The target is a bacterial type VI secretion system-associated lipoprotein.

Target sequence: MDKIINIKHKNTLNIKYFVFFIIFCLTGCSYFRKDNINFSIKADKNLNLNIHNKPSPLVISIYQLSSDEDFRKASLDTLCHDPDIFEEDILSKKEIELRPRQILKIQEPLLPETKYIGIVAEFRNPNKNGWKEIIDFDDITPSKVKIDVEKSRMKIKIN

Starting minibinder sequence: MPRLSYQFFNNYREYISLKEFLESRRAYYRGGVEAMFEVLMRYYEDPEYRAVVEQIIRDVEAEQ

In silico complex, binder last:
Amino acid sequence: MDKIINIKHKNTLNIKYFVFFIIFCLTGCSYFRKDNINFSIKADKNLNLNIHNKPSPLVISIYQLSSDEDFRKASLDTLCHDPDIFEEDILSKKEIELRPRQILKIQEPLLPETKYIGIVAEFRNPNKNGWKEIIDFDDITPSKVKIDVEKSRMKIKIN
Amino acid sequence: MPRLSYQFFNNYREYISLKEFLESRRAYYRGGVEAMFEVLMRYYEDPEYRAVVEQIIRDVEAEQ
């Protein structure tokens, strides 16, 4: 009697746990992302003029971020010299060199926790706008990010 | 305790590779001018970089 009851009770609990496990796995699978993000970066011929008024290379950093608040507040000096101030928000950082007239295509694995893409261009004489850009992930599926880099600013287009 | 500016680092970017630029700037952030010079001196023996390293050192000294 006790053996039969225990066996049935165990089987019933195992079936219930199996159903919960399946539901849990299905929910988990919907959050599991294995996508890439593709950047197409095009440099103007007059990119980043130096002190001799000649085009020069530009350092661009691409961040994957879990939060945008500290990144939005950060000055260019802070981003270049004190990266630790928002270290918990940075999921990854990719640094590249862009040369005048260059077209770069970069594919990065999209990390599951990423909520924002931050892009910083280290212009010698940055405009007030366009040296730092933030892409909110609500508007991005795994798609292309086009970055047109002008003399002293970036322009971002998302597909 | 004068701090080298963003503009200072950007001025020498075009004279060295991206790797050397980032290594030297990171060294400065973590250990100041002394750490920065240690990184730059690794490239001093390369004749291609010797003049550039000497100019960067002079520029750092002028900022101090």
């Amino acid at each position: 009697m006790d053996k039969i009851i225990n066996i049935k009770h165990k089987n019933t609990l195992n079936i219930k746990y199996f159903v919960f496990f399946i539901i849990f796995c299905l929910t988990g699978c919907s959050y599991f992302r294995k996508d890439n993000i593709n950047f197409s970066i095009k440099a103007d011929k007059n990119l980043n003029l130096n002190i001799h008024n000649k085009p020069s290379p530009l350092v661009i950093s691409i961040y994957q971020l879990s939060s945008d608040e500290d990144f939005r507040k950060a000055s260019l000096d802070t981003l270049c010299h004190d990266p630790d101030i928002f270290e918990e928000d940075i999921l990854s950082k990719k640094e590249i060199e862009l040369r005048p007239r260059q077209i770069l295509k970069i594919q990065e694995p999209l990390l599951p926790e990423t909520k924002y893409i931050g892009i910083v261009a280290e212009f010698r004489n940055p405009n007030k706008n366009g040296w730092k850009e933030i892409i909110d992930f609500d508007d991005i599926t795994p798609s292309k990010v086009k970055i047109d880099v002008e003399k002293s600013r970036m322009k971002i287009k998302i597909n | 305790m004068p701090r080298l500016s963003y503009q200072f680092f950007n001025n020498y970017r075009e004279y060295i590779s991206l790797k050397e630029f980032l290594e030297s700037r990171r060294a400065y952030y973590r250990g100041g001018v002394e750490a920065m010079f240690e990184v730059l001196m690794r490239y001093y023996e390369d004749p291609e970089y010797r003049a550039v390293v000497e100019q960067i050192i002079r520029d750092v000294e002028a900022e101090q």

Every structure and effect on binding described here is a computed, presumably reasonable guess, and none has been measured.

The first design changes the binder's Arg3 to Asp, Gln7 to Met, Phe9 to Asp and Leu22 to Glu. Arg3 only grazes the target, Gln7 hydrogen-bonds to the backbone of target Arg124, and Phe9 and Leu22 rest against target His81 and Glu95, respectively. The result is a far poorer predicted binder than the starting design, which remains the reference for comparison. No reliable binding position emerges. Swapping hydrophobic side chains for acids, one beside target Glu95, may add repulsion while removing packing.

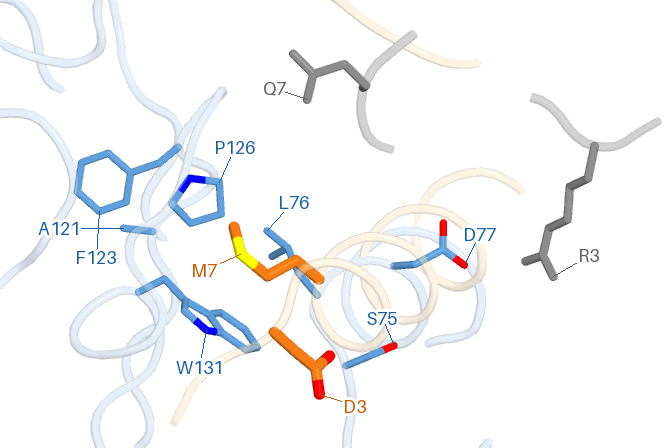
Gln7 to Met and Arg3 to Asp are overlaid on the reference near target Leu76, Asp77 and Phe123, with old side chains gray, new ones orange and target residues blue. Dashes in these pictures mark polar contacts in a single prediction; the text counts only contacts that most of the models share.

The next design combines Arg3 to Lys, Gln7 to Lys, Glu14 to Ile and Arg25 to Pro. Glu14 hydrogen-bonds to target Asn50, while Arg25 lies against target Cys80 and His81 and forms a salt bridge with Glu122. This is a much poorer predicted binder, with no dependable placement. Proline cannot make that salt bridge and may also distort the binder's second helix.

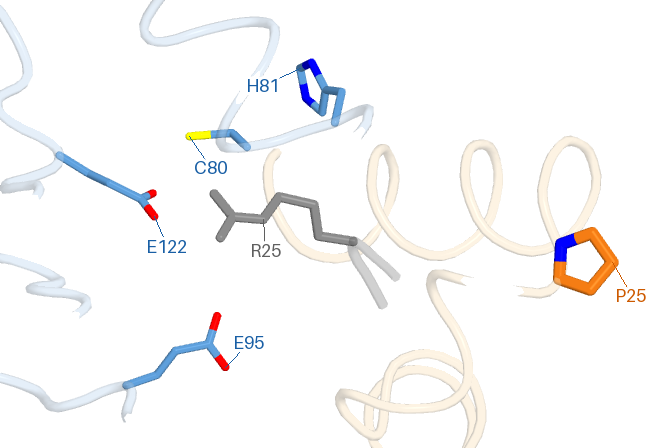
Arg25 to Pro is overlaid on the reference beside target Cys80, His81 and Glu122.

Arg3 to Tyr, Ser5 to His, Gln7 to Trp and Leu22 to Tyr all introduce rings. Ser5, like Arg3, only brushes target Asp77 and His81, whereas Gln7 and Leu22 engage target Arg124 and Glu95. The combination gives a far poorer predicted binder. Its contacts are uncertain, but the bulkier side chains may not fit where glutamine and leucine sit.

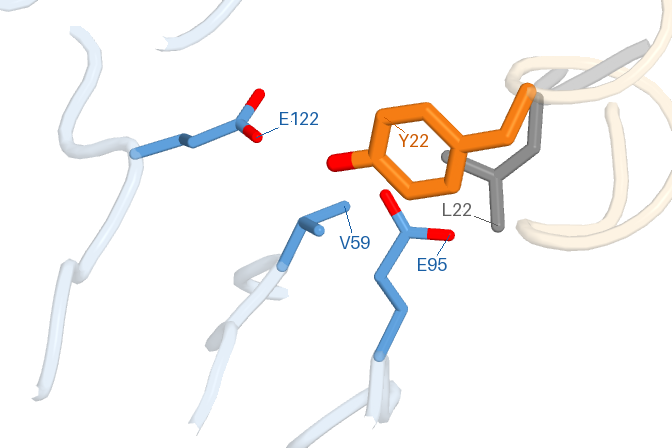
Leu22 to Tyr is overlaid on the reference near target Val59, Glu95 and Glu122.

Another design takes Arg3 to Pro, Tyr29 to Arg, Arg58 to Glu and Glu63 to Ala. Only Tyr29 has substantial contacts, lying across target His81, Asp82 and Pro83. The design is a poorer predicted binder than the reference. Arg29 still meets target His81 and Pro83 and hydrogen-bonds to the backbone of Cys80, and binder Arg25 gains a salt bridge with target Glu95. However, Arg29 also sits near target Lys93, and repulsion between these positive charges may outweigh the gains.

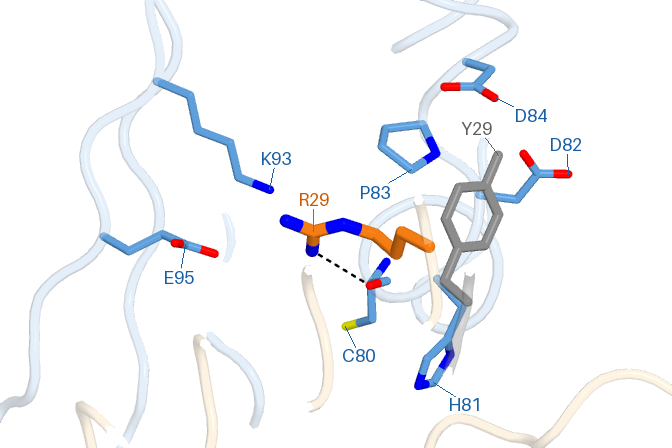
Tyr29 to Arg is shown with target Cys80, His81, Pro83 and Lys93.

Glu14 to Ala, Leu18 to Ser and Leu22 to Phe come next. Glu14 contacts target Asn50, and the leucines cover the target's strands, Leu18 at Val59, Ile96 and Glu97 and Leu22 at Glu95. What results is a much poorer predicted binder that cannot be placed with confidence. Small, polar serine probably leaves the hydrophobic part of this surface uncovered, although the other substitutions may contribute.

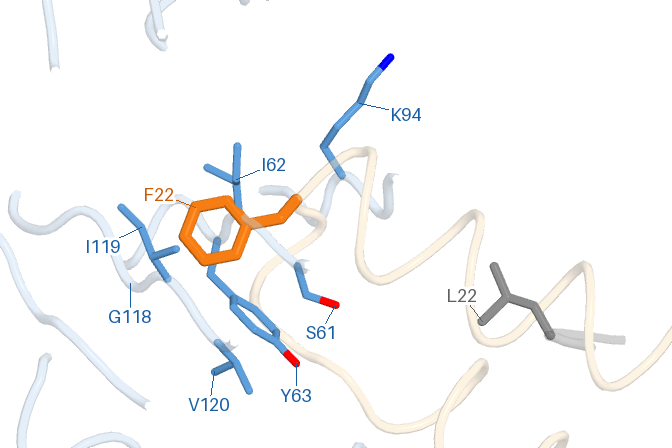
Leu22 to Phe is overlaid on the reference, with target Ser61, Tyr63 and Val120 drawn.

The following design makes Tyr6 to Phe, Gln7 to Arg and Leu18 to Val. Tyr6 nestles against target Leu76, Cys80 and Glu122 and hydrogen-bonds to the backbone of Glu122 and Phe123. It proves a far poorer predicted binder, with an uncertain binding position. Phenylalanine keeps the ring but lacks the hydroxyl, so lost hydrogen bonding is one plausible cause, alongside the shorter reach of Val18.

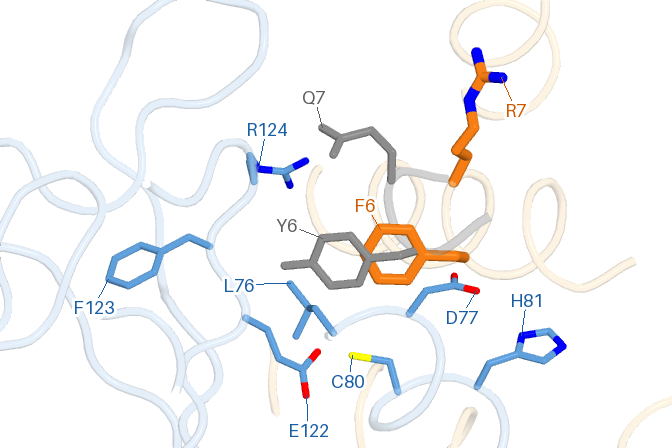
Tyr6 to Phe and Gln7 to Arg appear beside target Leu76, Glu122, Phe123 and Arg124.

Arg3 to Ala, Tyr6 to His, Phe21 to Leu and Arg25 to Ile are tried together. Phe21 only skims target Val59 and Glu122, while Tyr6 and Arg25 both engage target Cys80 and Glu122. Against the reference, this is a much poorer predicted binder. No trustworthy complex forms, perhaps because histidine is shorter than tyrosine and isoleucine cannot pair with an acid.

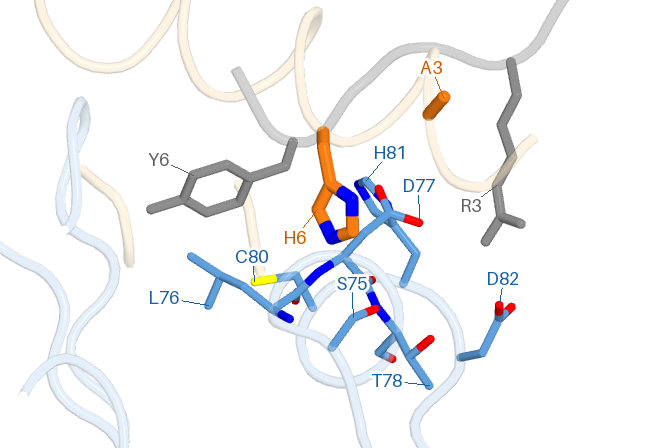
Tyr6 to His and Arg3 to Ala are overlaid on the reference near target Leu76, Cys80 and His81.

The next substitutions are Leu4 to Val, Arg13 to Ile and Glu14 to Phe. Leu4 grazes target His81, Arg13 lies on target Val59 and forms a salt bridge with Glu97, and Glu14 bonds to target Asn50. A far poorer predicted binder results, without a settled position. Ile13 and Phe14 give up polar interactions, and their shapes may offer little packing in return.

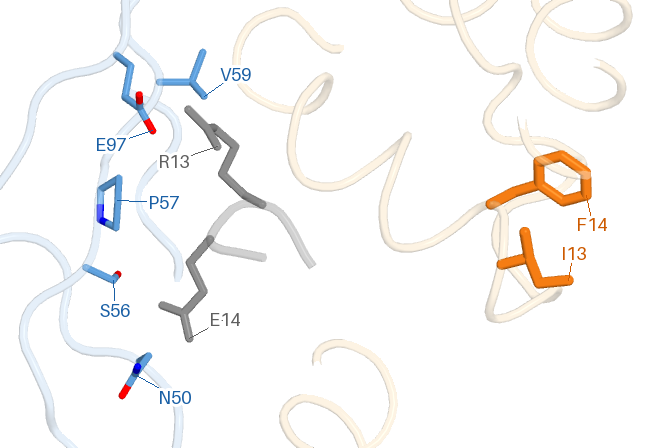
Arg13 to Ile and Glu14 to Phe are overlaid on the reference near target Asn50, Val59 and Glu97.

Leu4 to Met, Arg13 to Lys, Arg25 to Ile and Tyr29 to Leu alter residues that meet target His81 or, for Arg13, Val59 and Glu97. This design is a much poorer predicted binder, and its contacts cannot be assigned. Lysine preserves the charge at position 13, so the missing Arg25 salt bridge and Tyr29 ring are reasonable suspects.

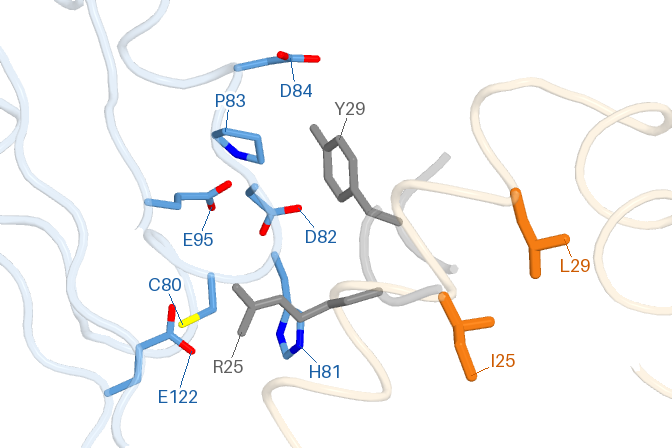
Tyr29 to Leu and Arg25 to Ile are overlaid on the reference beside target His81, Pro83 and Glu122.

A further design has Tyr6 to Leu, Gln7 to Asp, Leu18 to Ile and Tyr29 to Lys. Tyr6 and Gln7 bond to the target backbone, Leu18 covers its strands, and Tyr29 lies by its His81. The outcome is a far poorer predicted binder with no reliable placement. Leucine and aspartate side chains cannot ordinarily donate hydrogen bonds, which may loosen the hold on that backbone.

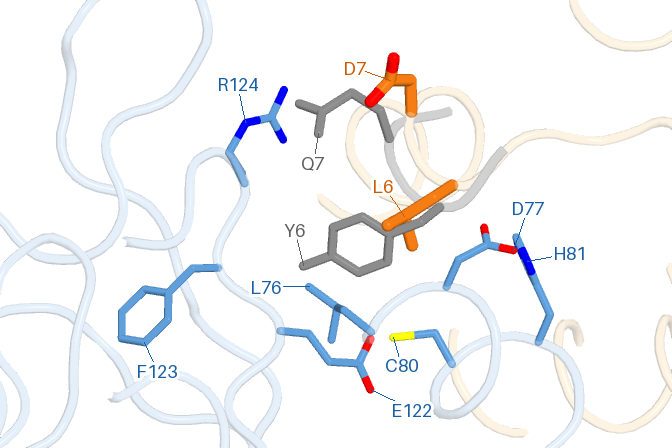
Tyr6 to Leu and Gln7 to Asp are shown near target Leu76, Phe123 and Arg124.

Arg13 to Leu arrives with Ser24 to Ala, Ala35 to Pro and Ala62 to Glu. Only Arg13 steadily touches the target, at Val59 and Glu97. This design is a better predicted binder and becomes the reference, carrying all four substitutions forward. Leu13 fits against target Pro57, Val59 and Glu97. The salt bridge disappears, as do hydrogen bonds from binder Tyr6 to target Glu122 and from binder Glu14 to target Asn50. Hydrophobic packing may more than compensate. Isoleucine at this position came with different companions, and its branch next to the backbone suits a helix less well.

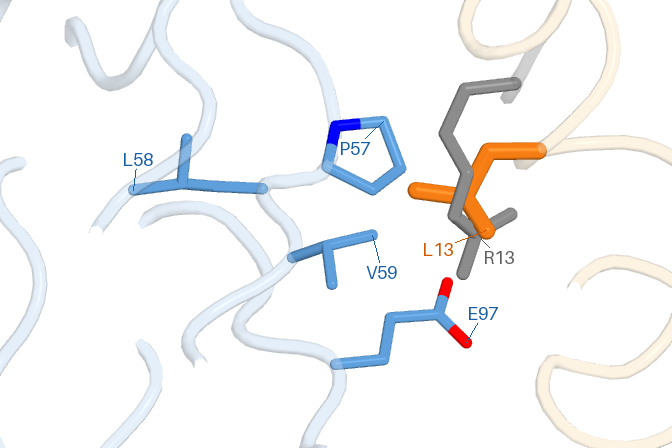
Arg13 to Leu is shown with target Pro57, Leu58, Val59 and Glu97.

On this background come Ser5 to Thr, Gln7 to Tyr and Leu18 to Gln. Ser5 brushes target His81, Gln7 bonds to target Arg124, and Leu18 rests on target Ile96 and Glu97. They yield a much poorer predicted binder, with no clear binding position. Polar glutamine may suit the strand surface badly, and tyrosine may not reproduce the hydrogen bond of Gln7.

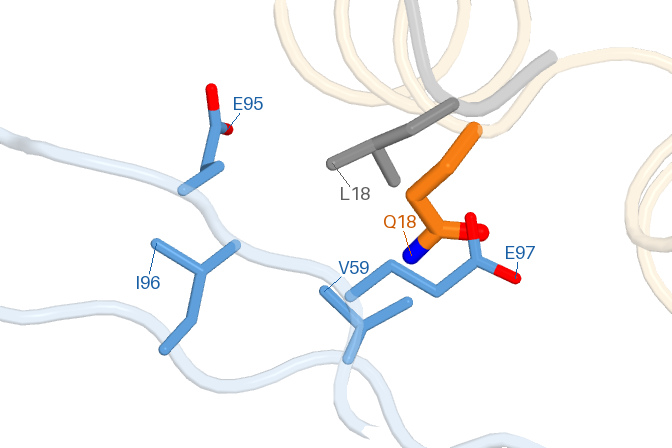
Leu18 to Gln is overlaid on the reference near target Val59, Ile96 and Glu97.

The next design changes Asn10 to Gly, Asp46 to Glu and Glu61 to Leu. Asn10 hydrogen-bonds to target Glu122 and, through its backbone, to target Arg124; the others make no lasting contact. It is a better predicted binder, and all three substitutions enter the reference. Gly10 hardly reaches target Arg124, but binder Gln7 now lies against that residue and gains a hydrogen bond to it through its own backbone. Removing a side chain may let a neighbor settle closer, though the distant substitutions could also matter.

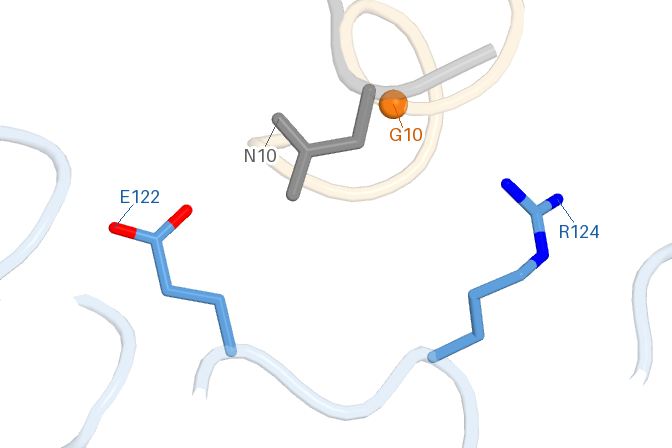
Asn10 to Gly is shown beside target Glu122 and Arg124.

Ser17 to Pro and Glu45 to Asp, both in loops, join Gln55 to Arg in the binder's fourth helix. None of the old residues keeps contact with the target. A better predicted binder emerges and takes over as the reference. The new residues also stay off the target, while binder Tyr6 gains packing against target His81 and binder Tyr29 loses it against target Cys80. Proline might stiffen the loop before the second helix, but the contacts do not clearly explain the gain.

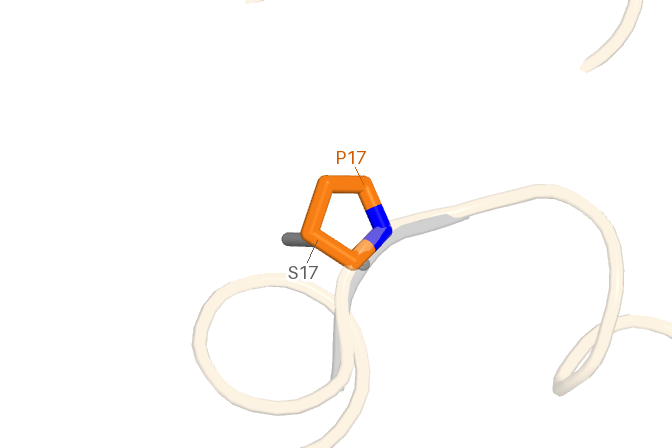
Ser17 to Pro is shown, with no target residue near enough to draw.

Tyr6 to Pro, Asn11 to Phe and Leu18 to Asp follow. Tyr6 now meets target Leu76, Cys80, His81, Glu122 and Phe123, Asn11 hydrogen-bonds to target Arg124, and Leu18 lies on target Ile96 and Glu97. The design is a far poorer predicted binder and cannot be placed reliably. Likely causes include losing the tyrosine ring and putting an acid beside target Glu97.

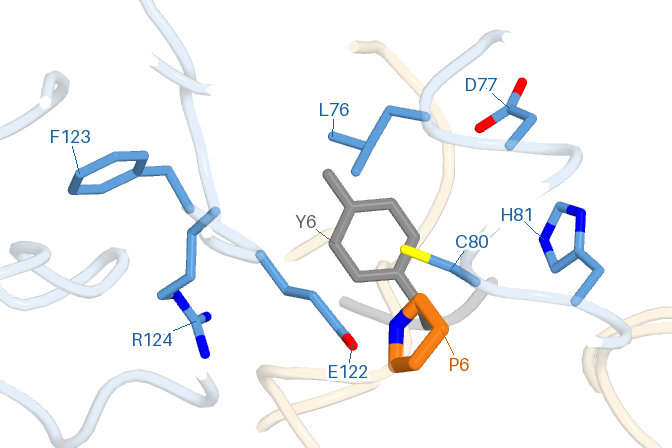
Tyr6 to Pro appears among target Leu76, Cys80, His81 and Phe123.

Another design couples Ser5 to Pro with two reversions, Leu13 to Arg and Arg55 to Gln. Ser5 grazes target His81, Leu13 covers target Pro57, Leu58, Val59 and Glu97, and Arg55 has no steady partner. This makes a poorer predicted binder. Arg13 regains its salt bridge with target Glu97 but lacks leucine's packing. Binder Tyr6 also loses packing against target His81, as do binder Arg26 and Arg30 against target Pro83. The result supports leucine over arginine at position 13, without isolating that substitution.

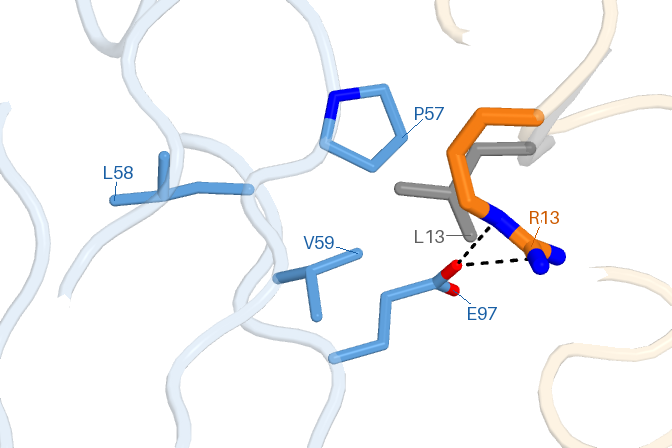
Leu13 to Arg is shown with target Pro57, Leu58, Val59 and Glu97.

Gln7 to Glu, Tyr29 to His and Arg30 to Ser are then combined. Gln7 and Tyr29 hydrogen-bond to target Arg124 and His81, respectively, while Arg30 leans on target Pro83 and forms a salt bridge with Asp84. Compared with the reference, it is a much poorer predicted binder. Its placement is uncertain, but serine is uncharged and probably too short to replace Arg30.

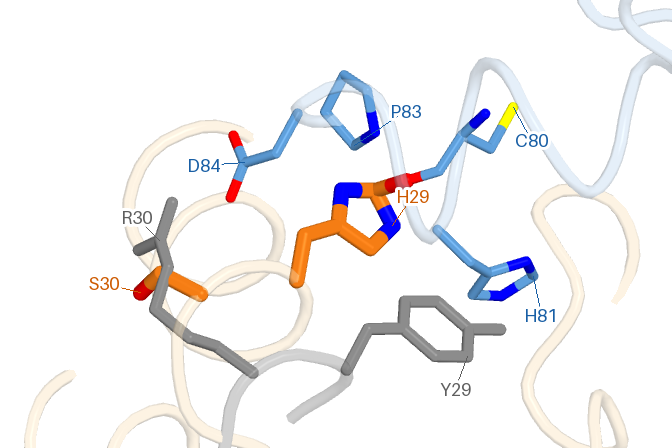
Tyr29 to His and Arg30 to Ser appear near target His81, Pro83 and Asp84.

Gln7 to Glu is also tried with Asn11 to Met and Arg30 to Glu. Gln7 and Asn11 both hold target Arg124, and Arg30 pairs with target Asp84. The result is a far poorer predicted binder. Glu7 and Met11 only brush target Arg124, despite glutamate's complementary charge, and Glu30 sits near the negative target Asp84. Lost hydrogen bonds and an attraction turned into repulsion probably act together.

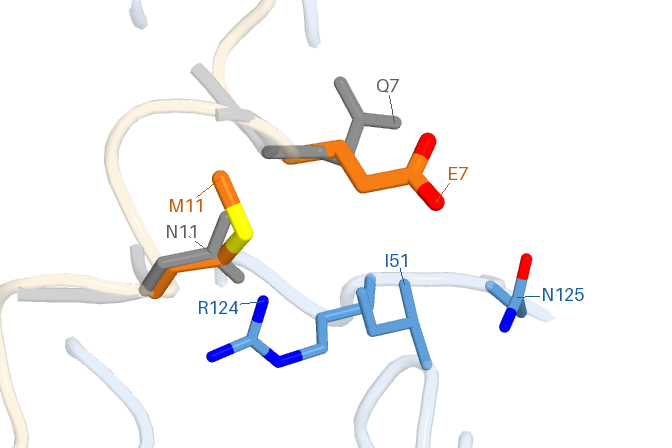
Gln7 to Glu and Asn11 to Met are shown with target Ile51, Arg124 and Asn125.

The best design overall is the standing reference, a far better predicted binder than the start. It carries Asn10 to Gly, Arg13 to Leu, Ser17 to Pro, Ser24 to Ala, Ala35 to Pro, Glu45 to Asp, Asp46 to Glu, Gln55 to Arg, Glu61 to Leu and Ala62 to Glu.

Final sequence: MPRLSYQFFGNYLEYIPLKEFLEARRAYYRGGVEPMFEVLMRYYDEPEYRAVVERIIRDVLEEQ

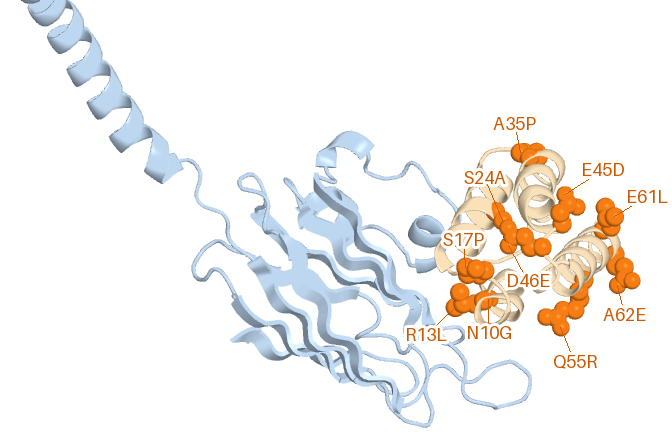
The final complex shows the target in pale blue and the binder in pale orange, with side chains that differ from the start as orange spheres.

The predictions favor a binder whose first helix holds the target backbone at Phe123 and Arg124. Binder Tyr6 supplies hydrogen bonding and a ring against target Leu76, Cys80 and His81, while the neutral amides of binder Gln7 and Asn11 engage target Arg124, perhaps helped by a small residue at position 10. Over the target's strands, from Pro57 to Val59 and Glu95 to Glu97, they favor leucines at binder positions 13, 18 and 22. On the second helix, they favor Tyr29 against target His81 and arginines at 25, 26 and 30 facing target Glu122, Glu95 and Asp84, respectively.

The predictions disfavor acids facing the target's acids, a positive charge near its Lys93, polar replacements for the leucines, and proline in place of binder Tyr6 or Arg25. Because substitutions come in groups, each of these preferences is an inference. Still, every design that alters binder Tyr6, Gln7, Leu18, Leu22, Arg25, Tyr29 or Arg30 is a poorer predicted binder, so the predictions favor keeping these side chains and making changes around them.